# A nanobody against DNA repair protein RecO

Target, RecO from Alphaproteobacteria: MPEWVADAVIISAKPHGEGSAVVIVLTAENGRHAGLVRGGSSSKMRGILQPGNRVRVSWRARLIDQLGQMQIELINAIPALMLDDALRLAGIASACALLDGTLPEREAQHALYDGTNALFDLMCLDDPDHRWIEGYIRWELGLLNAAGYQLDLTRCAASGAREKLAYVSPKSGCAIALDQAGEYVQRMLTLPVFLGGITNVASDHVSGLNLTGHFLEKRVFAAHNQDLPIQRRRLADMVLSRYNQSAHIE

Starting nanobody, numbered sequentially along the chain: AVQLQASGGGFVQPGGSLRLSCAASGFSSNMYDMGWFRQAPGKEREFVSAIAAINGSTYYADSVKGRFTISRDNSKNTVYLQMNSLRAEDTATYYCAAIWPVGDDLSKAELYKYWGQGTQVTVSS

This is the structural model for those sequences.
Amino acid sequence: MPEWVADAVIISAKPHGEGSAVVIVLTAENGRHAGLVRGGSSSKMRGILQPGNRVRVSWRARLIDQLGQMQIELINAIPALMLDDALRLAGIASACALLDGTLPEREAQHALYDGTNALFDLMCLDDPDHRWIEGYIRWELGLLNAAGYQLDLTRCAASGAREKLAYVSPKSGCAIALDQAGEYVQRMLTLPVFLGGITNVASDHVSGLNLTGHFLEKRVFAAHNQDLPIQRRRLADMVLSRYNQSAHIE
Amino acid sequence: AVQLQASGGGFVQPGGSLRLSCAASGFSSNMYDMGWFRQAPGKEREFVSAIAAINGSTYYADSVKGRFTISRDNSKNTVYLQMNSLRAEDTATYYCAAIWPVGDDLSKAELYKYWGQGTQVTVSS
Repeated sequence: MPEWVADAVIISAKPHGEGSAVVIVLTAENGRHAGLVRGGSSSKMRGILQPGNRVRVSWRARLIDQLGQMQIELINAIPALMLDDALRLAGIASACALLDGTLPEREAQHALYDGTNALFDLMCLDDPDHRWIEGYIRWELGLLNAAGYQLDLTRCAASGAREKLAYVSPKSGCAIALDQAGEYVQRMLTLPVFLGGITNVASDHVSGLNLTGHFLEKRVFAAHNQDLPIQRRRLADMVLSRYNQSAHIE
Repeated sequence: AVQLQASGGGFVQPGGSLRLSCAASGFSSNMYDMGWFRQAPGKEREFVSAIAAINGSTYYADSVKGRFTISRDNSKNTVYLQMNSLRAEDTATYYCAAIWPVGDDLSKAELYKYWGQGTQVTVSS
């Protein structure tokens, strides 16, 4: 009788039948894994099954290819720590949607499991400058790498230079030195300073989300004839709106 | 399973050099920020050096700047710490560690998820 017990992150929960929910979790050893939670639609269980929560899961099925049943115990109610922070809640929702939309079922995901927990830990810290957005962008680079597409941000694709990197080619995902962009500069993505760029732009968070969002959309989701999840687009829109309001005030 | 294996420690005279290696298995080390920490008997573990996964940026504690160099060889899944001009105060057990690159404070040991077994460095005449 197939079964496992593990710590996990809830990435999706949807009502199913009378009073149950189908829950998708991310685990290190068993990857993205679905199961049925009896009573999962109750108000108490909806709070426990909130995407972003850390939980302990006991999964059991009669046959390995069945949905199976999950018993879930709450470890940390991560979104509850930031209920008055719409931007951080949008970040958690975006991360969960991306994990659900990119990961194969039941394949070990140690790196992404660790990275997702580290991102959520970062998002729980006191952070008036919203530095967690840089961590979120780094997490998306890790997700791209796990999906088989690693950007090369360490040297210029044209010259091999490791310094004065300013752009990223939207075609190749390679860094481009400031003096190598030539007539193509207006078609390049900006390499943010926190990722090794030299351009001090007032909107590094916007530029970073444009960078990773481009490759998520064009390489990961387009390969499956799908759009970027609405949760990810909303996060990017909220960050852009925040920047525009700050720039106007100056 | 995710594992880090630190090696290359030993006994060396002051002014000498050693090269530490941190071999990773069970994951691609280029997906992680990698750090070196050290701990002398009776002291707290302290940051030595780190290399960022995404852009290859390197960071050093003030006490080792100019003497130590961190590098990464992705083809061997290994991070190195070249230690030159060694001093008696560099005597410690050296640990390599890995963290998913979600922040920019690579000096905080409590944030690192995976740790290697230590390798002993002894600097004495």

All structures here, and the binding outcomes drawn from them, are computed rather than measured.

## The three CDR loops

Binder Tyr32, in CDR1, rests against target Ala111. What happens when p.Tyr32Phe removes its hydroxyl?

Prediction: The variant ranks worse than its parent, the starting design. The model cannot place it reliably, so the contacts offer no explanation.

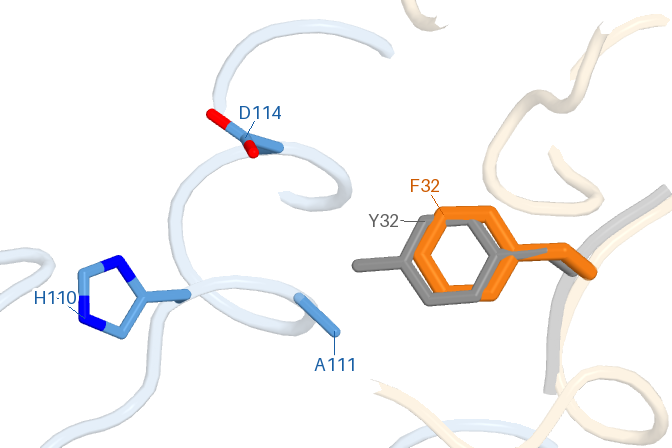
Substitution p.Tyr32Phe, with the old side chain gray, the new one orange, and target His110, Ala111 and Asp114 blue. Throughout, dashed lines are the polar contacts of just the one model drawn; only those that persist from model to model count as bonds in the text.

In CDR3, binder Pro101 grazes target Arg138 and Trp139. What does a negative charge, p.Pro101Asp, do here?

Prediction: The ranking hardly moves, and the parent stays. Asp101 only brushes target Arg138, forming no salt bridge.

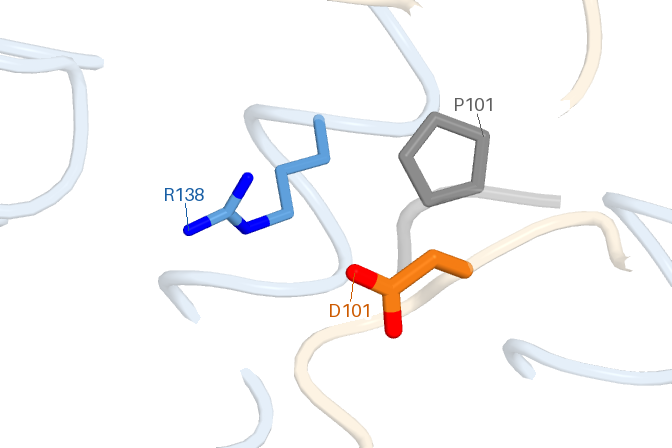
Substitution p.Pro101Asp beside target Arg138.

In CDR2, binder Asn55 hydrogen-bonds to the backbone of target Leu195, while binder Gly56 skims target Thr154. How do p.Asn55Ser and p.Gly56Arg fare together?

Prediction: The calculation disfavors the pair and finds no dependable pose. Serine may be too short for the bond, or arginine too bulky; the effects cannot be separated.

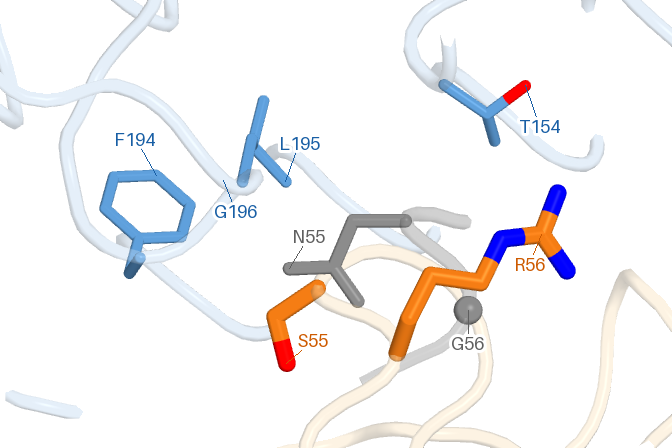
Substitutions p.Asn55Ser and p.Gly56Arg with target Thr154 and Leu195.

## The base of CDR3

Binder Tyr114 lies against target Asp114 and hydrogen-bonds to it. What follows from the smaller, polar p.Tyr114Asn?

Prediction: It ranks about level with the parent, which is kept. Asn114 scarcely reaches target Asp114, and binder Lys113 loses its packing there, suggesting these contacts are dispensable.

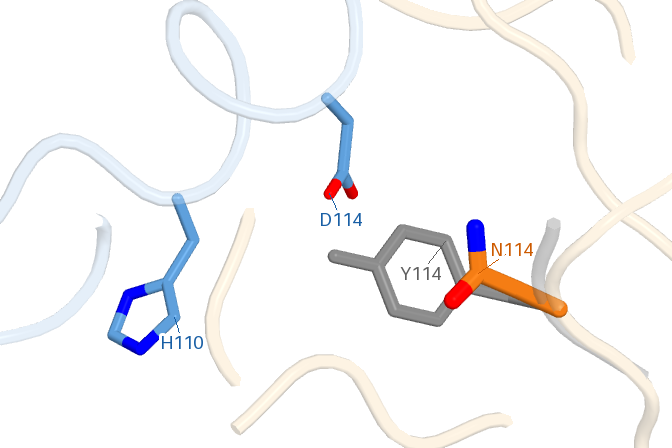
Substitution p.Tyr114Asn near target His110 and Asp114.

And what of p.Tyr114Phe, which keeps the ring that meets target Asp114 but drops the hydroxyl?

Prediction: This is a poorer predicted binder, with no trustworthy placement. Since asparagine is tolerated, the target's carboxylate may prefer a polar neighbor.

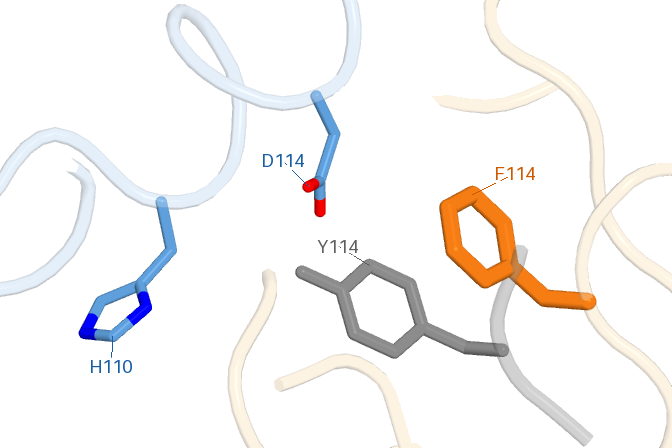
Substitution p.Tyr114Phe near target His110 and Asp114.

## Along the target's Leu141 helix

Binder Met31, in CDR1, nestles against target Asn145 and Ala146. How does an aromatic ring, p.Met31Tyr, compare?

Prediction: It comes out behind, and its position on the target is uncertain. A rigid ring may fit less easily than flexible methionine.

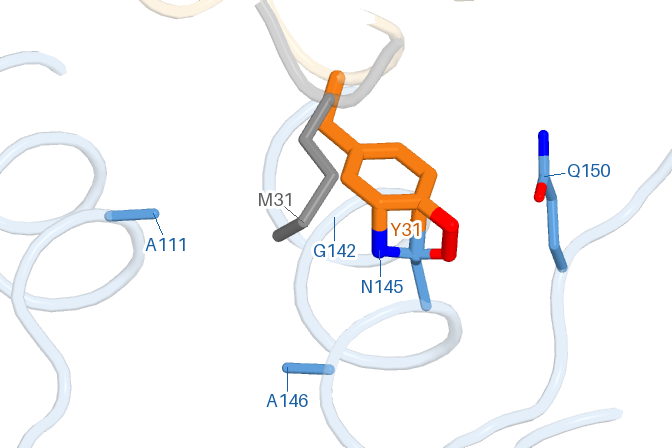
Substitution p.Met31Tyr with target Asn145, Ala146 and Gln150.

Binder Trp100, in CDR3, spans target Ala111, Leu112, Gly115, Trp139 and Gly142. What if p.Trp100Pro accompanies p.Met31Leu, which replaces the methionine beside target Asn145 and Ala146?

Prediction: By the model, the variant is less likely to bind, and no convincing complex emerges. Losing tryptophan's broad surface is a plausible cause, though neither substitution is tested alone.

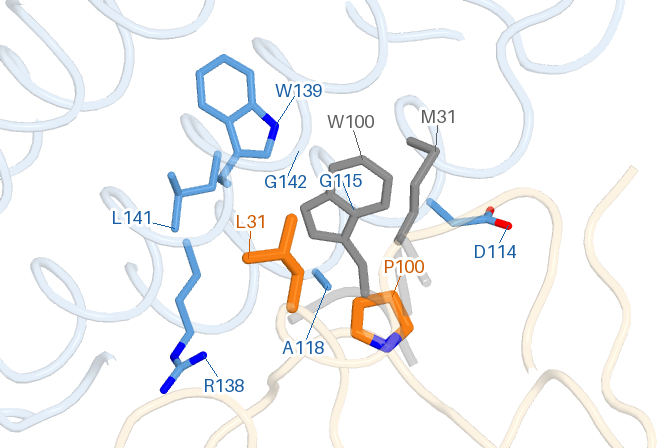
Substitutions p.Trp100Pro and p.Met31Leu with target Gly115, Trp139 and Gly142.

Binder Ile54, in CDR2, leans on target Leu141. What does p.Ile54Arg do?

Prediction: It ranks worse, without a reliable pose. A charged side chain probably suits this hydrophobic contact poorly. The starting design remains the parent.

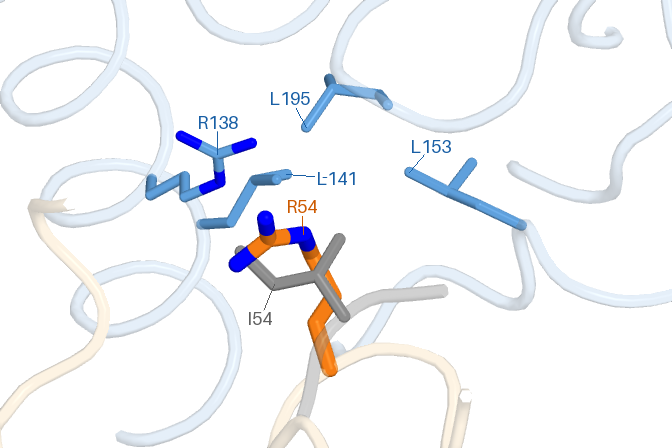
Substitution p.Ile54Arg among target Arg138, Leu141, Leu153 and Leu195.

## The middle of CDR3 and its neighboring loops

Binder Gly103, in CDR3, makes only glancing contact with target Arg138. What comes of adding a ring with p.Gly103Tyr?

Prediction: The variant comes out far ahead and becomes the parent. Tyr103 packs against target Ala118 and Leu122 and hydrogen-bonds to the Ala118 backbone. Covering this helical surface likely outweighs the lost contact between binder framework residue Val2 and target His110.

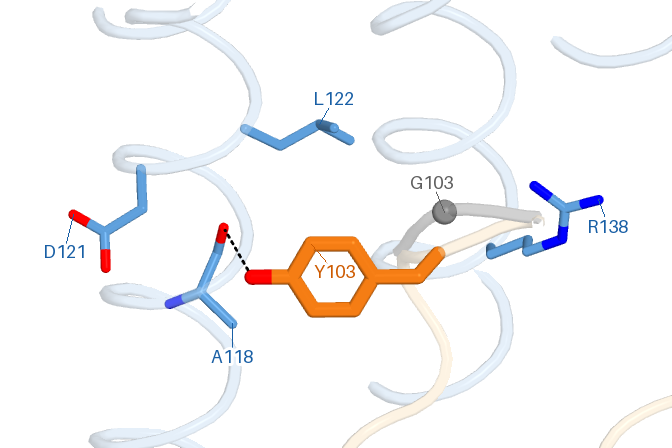
Substitution p.Gly103Tyr with target Ala118, Asp121, Leu122 and Arg138.

In this parent, binder Pro101 lightly touches target Gly135, Arg138 and Trp139. Does p.Pro101Ala make a difference?

Prediction: The two are roughly tied, so proline stays. Ala101 just grazes target Arg138, and binder Met31 loses contact with target Ala146. Proline's rigidity seems to matter little here.

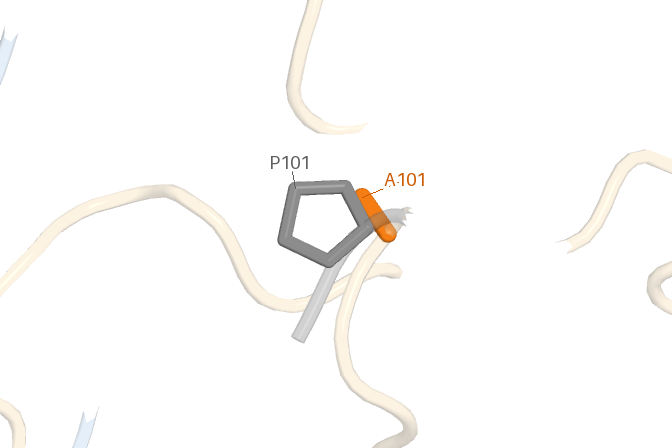
Substitution p.Pro101Ala, with no target residue near enough to draw.

Binder Ile54 still meets target Leu141, and binder Tyr114 still bonds to target Asp114. How does p.Ile54Tyr fare with p.Tyr114Gly?

Prediction: The combination is disfavored. Tyr54 keeps the packing and adds hydrogen bonds to the backbone of target Leu141 and Gly142, while binder Trp100 gains target Leu143. However, Gly114 makes no lasting contact, and binder Val102 and Tyr103 lose target Leu119 and Leu122, respectively. The CDR3 losses may outweigh the new bonds, but neither substitution can be singled out.

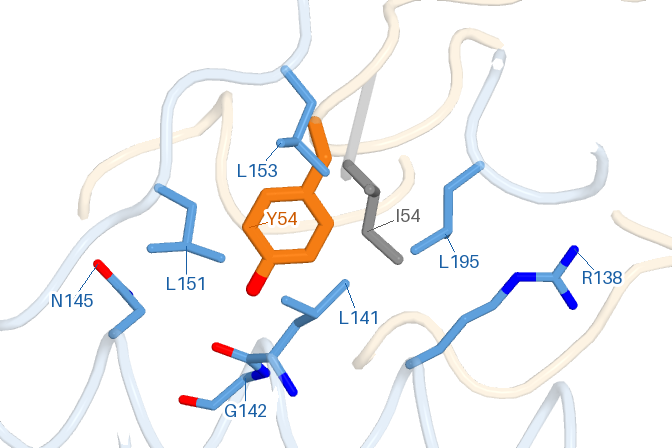
Substitution p.Ile54Tyr with target Leu141, Gly142 and Asn145.

What if p.Met31Phe replaces the binder's methionine, beside target Asn145 and Ala146, with a nonpolar ring?

Prediction: A poorer predicted binder results, and the parent stands. Phe31 retains target Asn145 but loses Ala146. As with tyrosine, the ring may follow the helix surface less well.

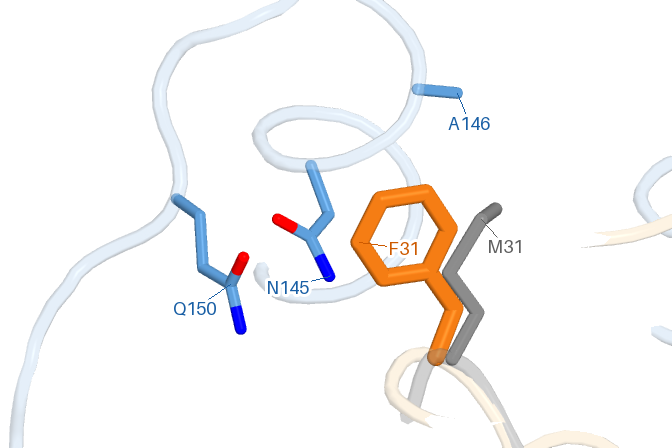
Substitution p.Met31Phe beside target Asn145, Ala146 and Gln150.

Binder Pro101 remains at the fringe of target Gly135, Arg138 and Trp139. What about a much larger residue, p.Pro101Trp?

Prediction: The calculation strongly favors this variant, making it the parent. Trp101 lies against target Arg138, Leu141 and Gly142 and hydrogen-bonds to the Arg138 backbone. It probably fills space that proline, alanine and aspartate leave empty.

Nearby, binder Met31 gains target Gly142, and binder Trp100 trades target Leu112 for Asp114 and a bond to the Ala111 backbone. Binder Tyr103 and Tyr114 lose their packing against target Leu122 and Asp114, respectively.

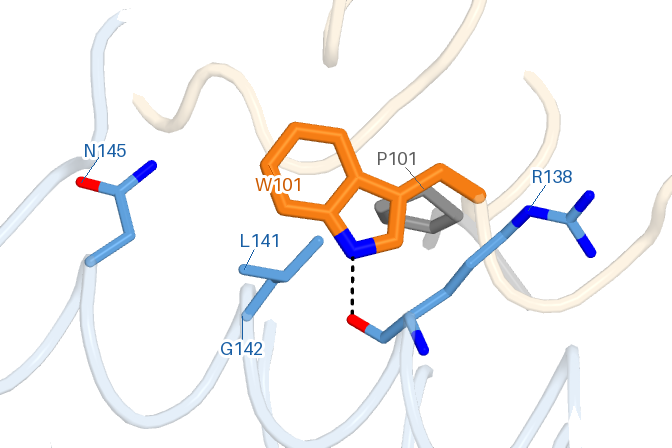
Substitution p.Pro101Trp with target Arg138, Leu141, Gly142 and Asn145.

Binder Ala53, in CDR2, has no consistent target contact, whereas binder Trp100 now touches target Ala111, Asp114, Gly115, Trp139 and Gly142. What happens with p.Ala53Gln and p.Trp100Pro together?

Prediction: The variant ranks better, and both substitutions carry forward. Gln53 merely skims target Gly142, Asn145 and Gln150, while Pro100 sits against target Asp114 and Ala118. Binder Tyr32 gains hydrogen bonds to the backbone of target His110 and Ala111, and binder Val2 regains His110. Binder Ile54, Trp101 and Val102 lose target Leu195, Leu141 and Leu119, respectively.

Binder Trp101 now covers much of Trp100's former patch, which may explain why proline is accommodated here, unlike in the earlier pairing with p.Met31Leu. Still, neither substitution can claim the gain alone.

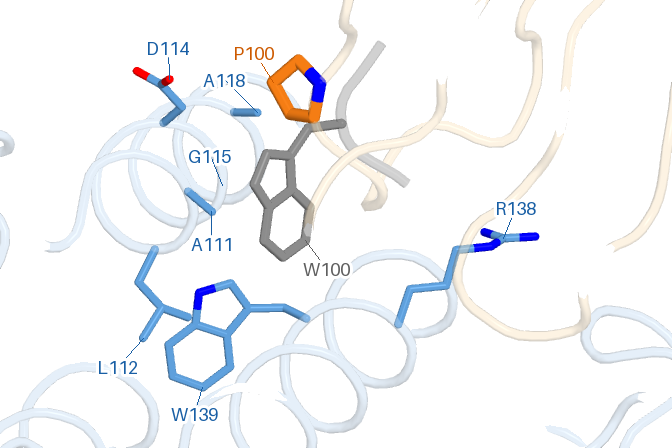
Substitution p.Trp100Pro with target Ala111, Asp114, Ala118 and Trp139.

Binder Tyr32 now hydrogen-bonds to target Asp114 as well as the His110 and Ala111 backbone, and binder Pro100 contacts target Asp114 and Ala118. How do p.Tyr32Leu and p.Pro100Arg fare?

Prediction: The pair falls far behind the parent and cannot be placed with confidence. Leucine cannot make tyrosine's side-chain hydrogen bonds, and arginine may crowd the helix; either could contribute.

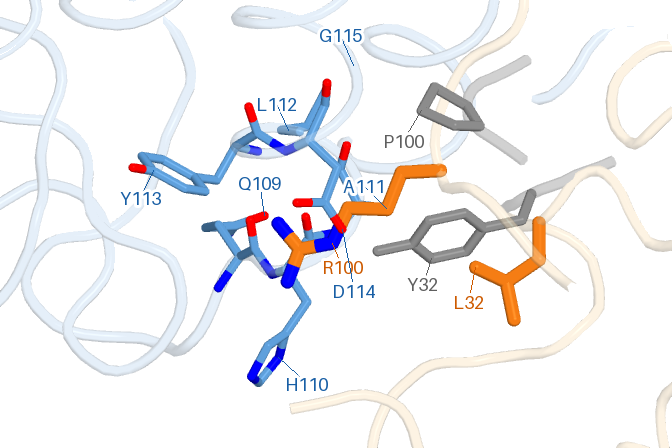
Substitutions p.Pro100Arg and p.Tyr32Leu, laid onto the parent's pose, with target His110, Ala111 and Asp114.

## The interface as a whole

The best design carries p.Ala53Gln, p.Trp100Pro, p.Pro101Trp and p.Gly103Tyr. It ranks far better than the start and has a confidently predicted interface.

Its sequence: AVQLQASGGGFVQPGGSLRLSCAASGFSSNMYDMGWFRQAPGKEREFVSAIAQINGSTYYADSVKGRFTISRDNSKNTVYLQMNSLRAEDTATYYCAAIPWVYDDLSKAELYKYWGQGTQVTVSS

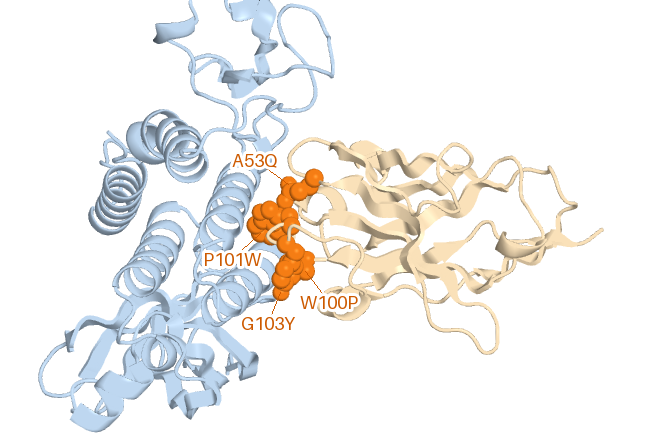
The final complex, with the target pale blue, the binder pale orange, and side chains that differ from the start as orange spheres.

The predictions favor a CDR3 that covers RecO's helices with aromatic and nonpolar side chains. Binder Trp101 spans target Ala111, Leu112, Gly115, Arg138, Trp139 and Gly142, and binder Tyr103 covers target Ala118 and Leu122, with binder Pro100 and Val102 alongside.

Around this core, they favor a binder with hydrogen-bonding tyrosine at 32, flexible methionine at 31, hydrophobic isoleucine at 54 and a polar group at 114. Binder Asn55 keeps its bond to the target backbone, and binder Asp104, never varied, forms a salt bridge with target Arg131 despite the like charge of target Glu134 nearby.

In the binder, the calculations argue against aromatic rings at 31, phenylalanine at 32 or 114, and arginine at 54. More tentatively, they disfavor removing Trp100 unless a neighboring tryptophan can cover its patch.